# A minibinder against an Mrr domain-containing protein

The surface covered by the binder is made almost entirely of loops. The target, a type IV restriction endonuclease Mrr domain-containing protein, presents its N-terminal segment, a stretch rich in glycine, serine and threonine, and a loop from later in the chain.

Target sequence, possibly one domain of the protein: MLPEDKMPEAEVTLRLAISLIESDHVVGDIQAAIDGAQVKTGSTIHFPIVEFLNAHGWESTEQREQWQAKYSNKKYSASIIIHSSSGEGDLVADLKSGQRLRVESKKGPLKRSKSSQEYPLIREAIGQLITVEHAEESDVLAVAVPKSEKFDALAEQWRIRPLMKSTGLHIITVGRDNSISGLSDVGI

Starting binder, 91 residues: MSKKEKKIKRRERAVLRKAEAYALERLGDFDASKYDAIMGAWIDDDSTEYYVTYTRPGKDTIEVVVIVKNDYDDDDGNLKNVTVKMTVKKN

The two are predicted to dock like this:
């Protein structure tokens, strides 16, 4: 069961992937890099990844019970390929515009918290994004965080900061209704 | 097993022990061995929330949340002075 007031990082990544495919914004398959520690450590389940995908109509194309797999949905031609390799971004997709989207995701609260965790989470995602090993000049670079009152407000404030504008970095907010905001300038 | 893995397993056992004891205290007749138990966690800056979910066919779901400060020194497997809460969700 997922917490009502928090969105884990893998959920952010996968809801974005689902939204992009279901809204017909991608060509080919989406690559999702999910660290095993985001899924399970010891006996503790941090994110029930297979159950989450199945509940959204996405099923593994593999016959083995492993969560790193290619997932498909009969309604859509694109698949979600889940792996644990680093260096390319937490989500990589080819957009119908011809550009490649590279996303760094962060978990976060859905309700306002006393600690203002949203600030350092977005800063960390931006830092990770600007240090990716591989990016083309034409790539669309984005950070993704949960949609919330605070995260959306920060995204609006930071999107217009001078270096965010000059680098073209995007801030995406992802809702539990699979809504996304922050990619309108690339037609999404 | 690495030192990090041993510490993780020790904390998990302590959380499960605490959750079981709390559910028994609140319900009076709880027997964890009759349930499937799944543990999840959420790590915040200062604390970690552990979610222990007990399920059993034909019975209500019991969720116990054990909140442990990240700097908690846990060397005996008994979590003392931690916040625990429980929800019973109708099947």
């Amino acid at each position: 069961m997922l917490p009502e007031d928090k969105m884990p990082e893998a959920e952010v990544t996968l809801r974005l992937a689902i939204s992009l495919i279901e809204s017909d914004h991608v060509v080919g398959d989406i690559q999702a890099a999910i660290d095993g520690a985001q899924v399970k450590t010891g006996s503790t389940i941090h994110f029930p990844i297979v159950e989450f995908l199945n509940a959204h109509g996405w099923e593994s194309t593999e016959q083995r019970e492993q969560w790193q797999a290619k997932y498909s949905n009969k309604k859509y031609s694109a698949s979600i390929i889940i792996h644990s390799s680093s260096g390319e971004g937490d989500l990589v997709a080819d957009l119908k515009s011809g550009q490649r989207l590279r996303v760094e995701s962060k978990k976060g609260p859905l309700k306002r918290s006393k600690s203002s965790q949203e600030y350092p989470l977005i800063r960390e995602a931006i830092g990770q994004l600007i240090t990716v090993e591989h990016a083309e000049e034409s790539d669309v670079l984005a950070v993704a965080v949960p949609k919330s009152e605070k995260f959306d407000a920060l995204a609006e404030q930071w999107r217009i900061r001078p270096l965010m504008k000059s680098t073209g970095l995007h801030i995406i907010t992802v809702g539990r209704d699979n809504s996304i905001s922050g990619l309108s300038d690339v037609g999404i | 097993m690495s030192k990090k893995e041993k510490k993780i397993k020790r904390r998990e056992r302590a959380v499960l022990r605490k959750a079981e004891a709390y559910a028994l205290e609140r319900l009076g007749d709880f027997d964890a061995s009759k349930y499937d138990a799944i543990m999840g966690a959420w790590i915040d800056d200062d604390s970690t929330e552990y979610y222990v979910t007990y399920t059993r066919p034909g019975k209500d779901t019991i969720e116990v949340v054990v909140i442990v400060k990240n700097d908690y020194d846990d060397d005996d497997g008994n979590l003392k002075n931690v916040t625990v809460k429980m929800t019973v969700k109708k099947n």

The binder's first helix and first strand meet the target's S43–H46 stretch, while its first and second strands reach target P3, K6–P8, K107 and G108. Each design is made from the current lead and compared with it. All structures and binding outcomes here come from prediction, not from measurement.

## E12Q

With E12Q, predicted affinity is lower. Binder E12, in the first helix, lies against target S43 and hydrogen-bonds to the backbone of S43 and T44, and to T44 itself. Glutamine has similar reach, yet the model cannot place this variant reliably. A charged carboxylate probably suits these donors better than a neutral amide.

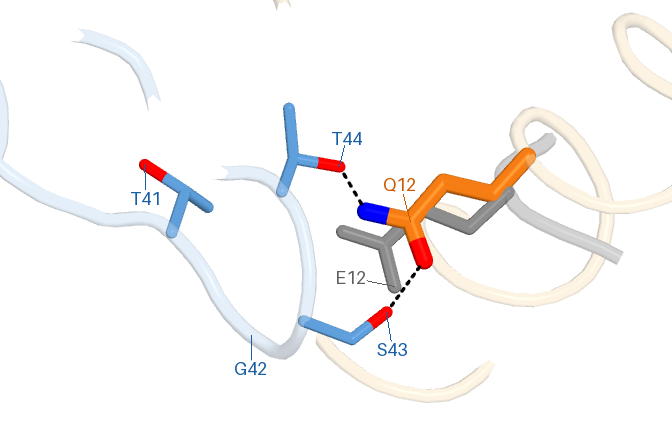
E12Q beside target T41–T44, with the old side chain gray, the new one orange and target residues blue. In every panel, a dashed line is a polar contact in that particular model; only those that persist from model to model count as bonds in the text.

## G40L

G40L comes out behind in the prediction. The glycine, in the first strand, only grazes target T44 and I45, and with leucine the binding mode becomes uncertain. A bulky side chain may crowd the place where the two backbones meet.

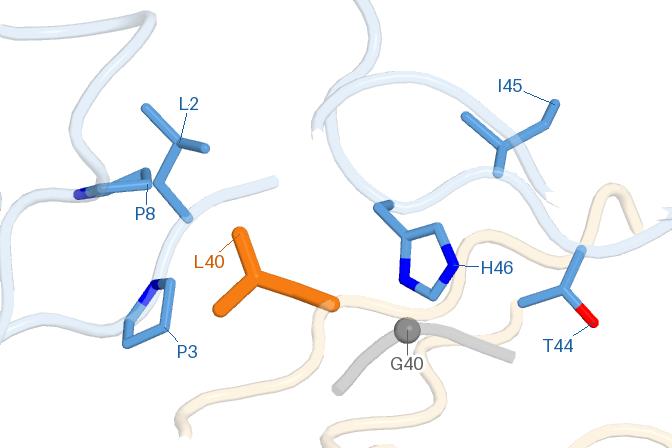
G40L with target L2, P3, P8 and T44–H46.

## D45H, Y51M and K89V

This design is less likely to bind, by the model, and has no dependable placement. Previously, binder Y51 in the second strand rested on target P3, loop residue D45 brushed target Q117, and K89 made no lasting contact. Losing an aromatic ring against proline could matter, as could losing the acid, but their effects cannot be separated.

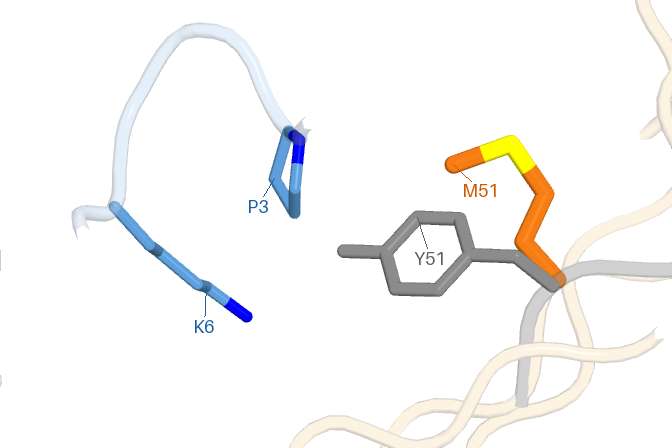
Y51M near target P3 and K6, overlaid on the earlier design's pose.

## E12M and M39E

The modelled interaction gets weaker with E12M and M39E, leaving no trustworthy arrangement. Methionine cannot reproduce the hydrogen bonds of binder E12. Binder M39 pairs with target I45 through its backbone, which glutamate could also do, though it would bring a charge to the interface. Either change may be responsible.

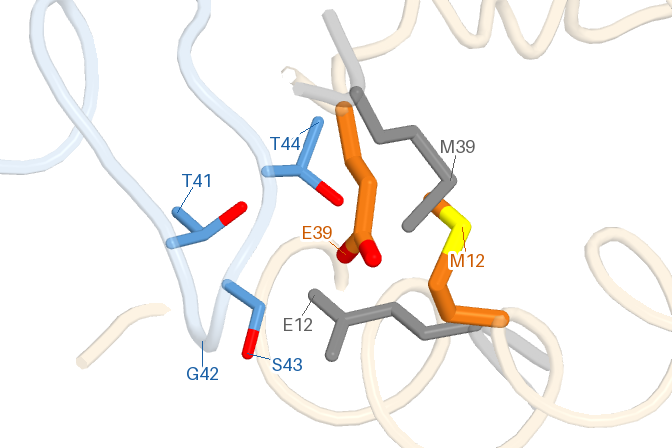
E12M and M39E near target T41–T44, overlaid on the earlier design's pose.

## I43V

Predicted affinity increases with I43V, which becomes the current lead. Both residues hydrogen-bond through their backbone to target K107, and binder Y51 now gains a hydrogen bond to target K6. Valine retains the branching that favors a strand, and its smaller size may let neighboring residues settle differently.

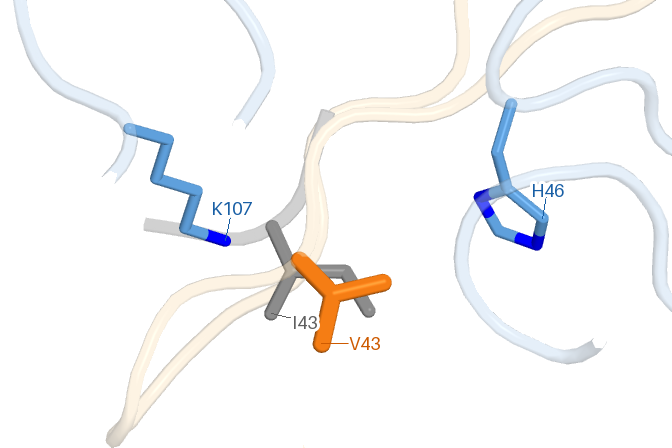
I43V with target H46 and K107.

## I8T and E49K

Predicted affinity is far lower for I8T with E49K, and the binder's position is unresolved. Binder I8, in the first helix, only skimmed target G42, whereas E49, in the second strand, formed a salt bridge with target K6. Replacing that attraction with like charges is the likelier cause, although E49K is not tested alone.

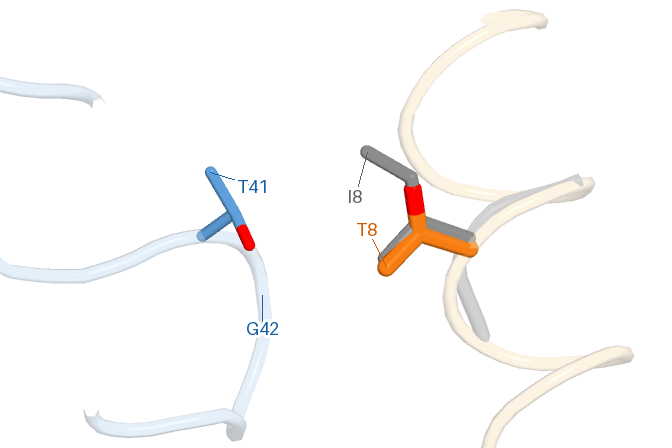
I8T near target T41 and G42, overlaid on the earlier design's pose.

## G40S and K69A

G40S with K69A comes out ahead in the prediction, and both changes are kept. Serine sits against target I45, which glycine only grazed. Binder A41 gains a backbone pairing with I45, and binder Y50 meets target T44. Position 69, in the third strand, makes no lasting contact either way. Given the leucine result, position 40 seems to have room for a small side chain, though the gain belongs to the pair.

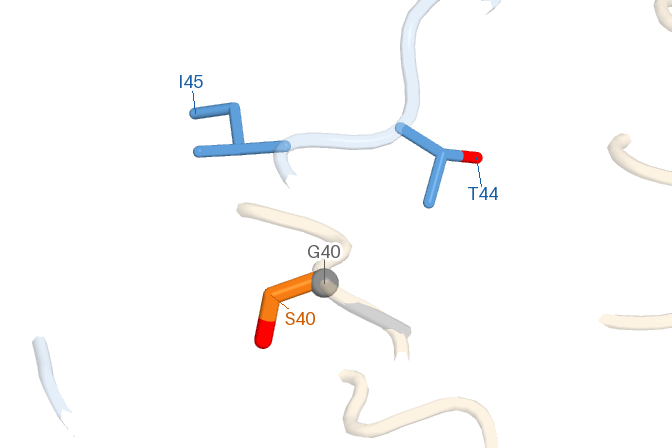
G40S with target T44 and I45.

## M39I and W42Y

With M39I and W42Y the modelled interaction gets stronger, giving a new lead. Isoleucine, well suited to strands, preserves the backbone pairing with target I45 and adds contact with S43 and T44.

Binder W42 lay against target K6, M7, P8, K107 and G108. Tyrosine gives up M7, reaches P3 and hydrogen-bonds to the G108 backbone, while binder Y51 regains contact with P3. An aromatic ring with a polar tip plausibly suits this mix of prolines, lysine chains and exposed backbone. Both changes may contribute.

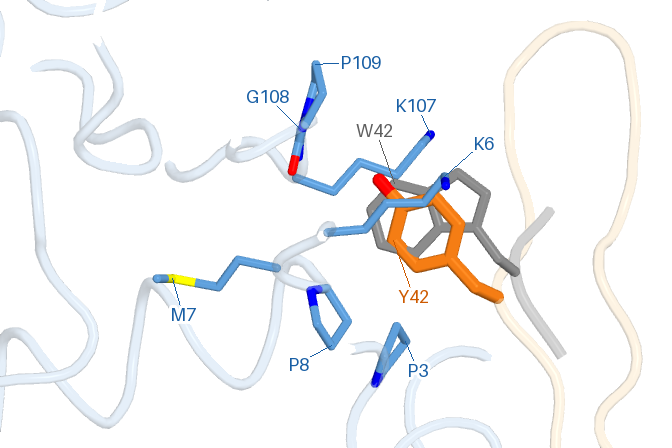
W42Y among target P3, K6–P8 and K107–P109.

## A41K and Y42M

A41K with Y42M falls far behind in the prediction, with no reliable binding mode. Methionine lacks the ring and hydroxyl with which binder Y42 engaged the target's prolines and G108. Lysine puts a long, charged side chain where binder A41 paired with the backbone of target I45. Either could disrupt the strand's fit.

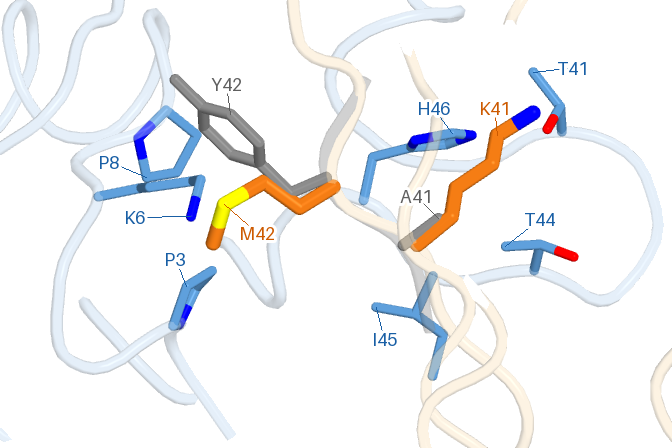
Y42M and A41K near target P3, K6, P8, T41 and T44–H46, overlaid on the earlier design's pose.

## L24K, V65T and N81D

This design is more likely to bind, by the model, and becomes the current lead. The changes make the binder's first helix, third strand and a loop more polar. None of these positions holds a contact with the target before or after, so contacts do not explain the gain.

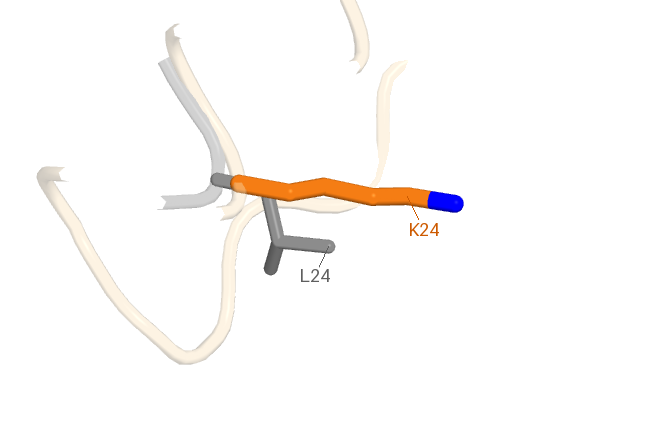
L24K, with no target residue close enough to draw.

## K6R

Predicted affinity is essentially unchanged by K6R, which is not kept. The binder's own K6, in the first helix, makes no persistent target contact, and arginine keeps the charge without adding one.

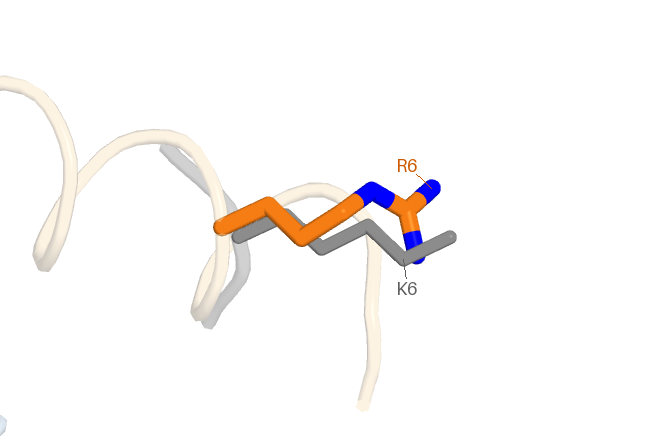
Binder change K6R, with no target residue close enough to draw.

## V66I

V66I comes out level in the prediction, so the lead stands. Neither side chain at this third-strand position engages the target. Binder Y50 loses its contact with target T44, which suggests that this contact is dispensable.

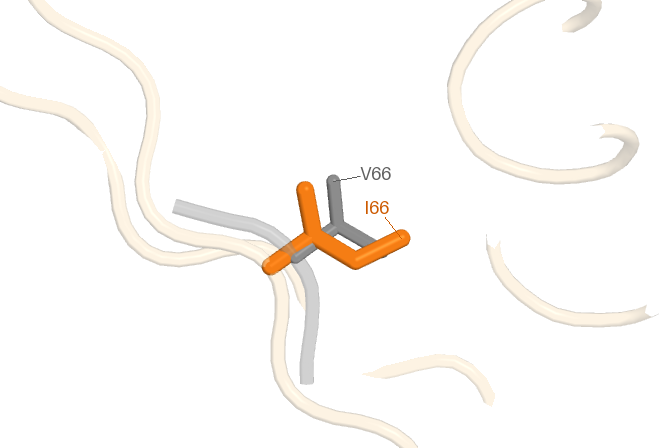
V66I, with no target residue close enough to draw.

## E20R and I38V

The modelled interaction stays about as strong with E20R and I38V, and neither is retained. Binder position 20, in the first helix, reverses charge without engaging the target. In the first strand, I38 grazed target I45, while V38 rests on target M1, with no evident benefit.

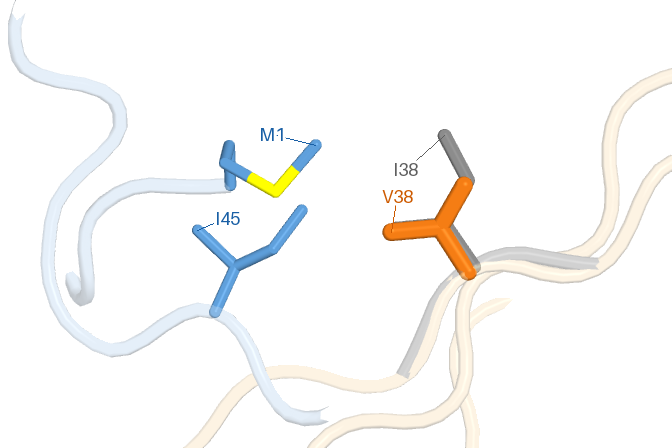
I38V with target M1 and I45.

## S47E, E63I and V66I

By the model, this design is about as likely to bind as the lead, which stays. Binder positions 47 and 66 remain out of contact, and position 63 loses a faint touch on target M1. Binder I38 picks up M1, while Y50 again leaves target T44. These shifts appear peripheral.

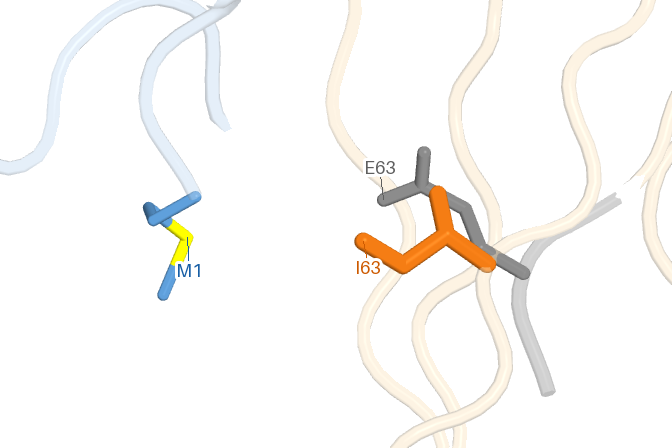
E63I with target M1.

## I38V and K59Y

Predicted affinity holds roughly steady with I38V and K59Y, and the changes are dropped. Binder loop position 59 has no lasting target contact with either residue. V38 merely brushes target I45, as isoleucine did, so its earlier contact with M1 is not consistent.

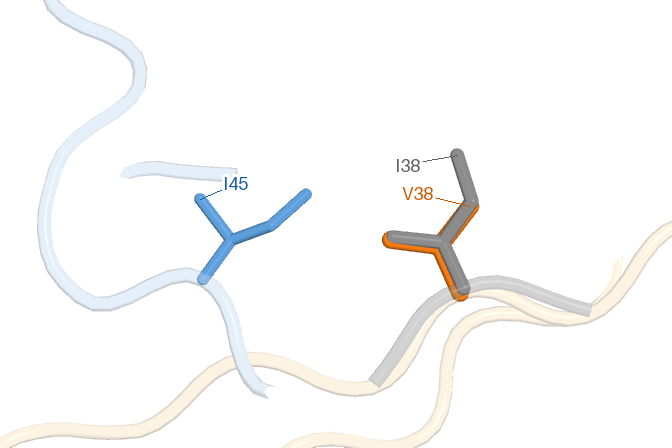
I38V with target I45.

## The final design

The best design overall carries L24K, M39I, G40S, W42Y, I43V, V65T, K69A and N81D. Its predicted affinity is far higher than that of the starting binder, and its interface is modelled with confidence.

Final sequence: MSKKEKKIKRRERAVLRKAEAYAKERLGDFDASKYDAIISAYVDDDSTEYYVTYTRPGKDTIEVTVIVANDYDDDDGNLKDVTVKMTVKKN

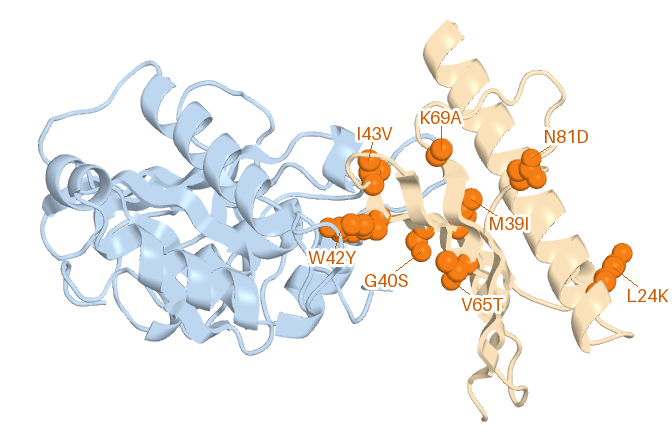
The final complex, with the target pale blue, the binder pale orange and side chains that differ from the start as orange spheres.

## What this target asks of a binder

The predictions favor a strand that pairs with the backbone of target I45 through binder positions 39 and 41. The preferred combination has isoleucine at 39, small residues at 40 and 41, and valine at 43. Beside it, binder E12 anchors the helix to target S43 and T44, and I8 rests on target T41.

They also favor aromatic rings against the target's prolines, with binder Y42 meeting P3, P8 and the G108 backbone, and Y51 meeting P3. Acids complement the target's lysines: in the final model, binder E49 pairs with K6 and D45 with K107, while D44 hydrogen-bonds to target Q117.

The predictions argue against glutamine at binder position 12 and leucine at 40. With less certainty, because these changes come in combinations, they also disfavor methionine at 12, 42 or 51, glutamate at 39, and lysine at 41 or 49.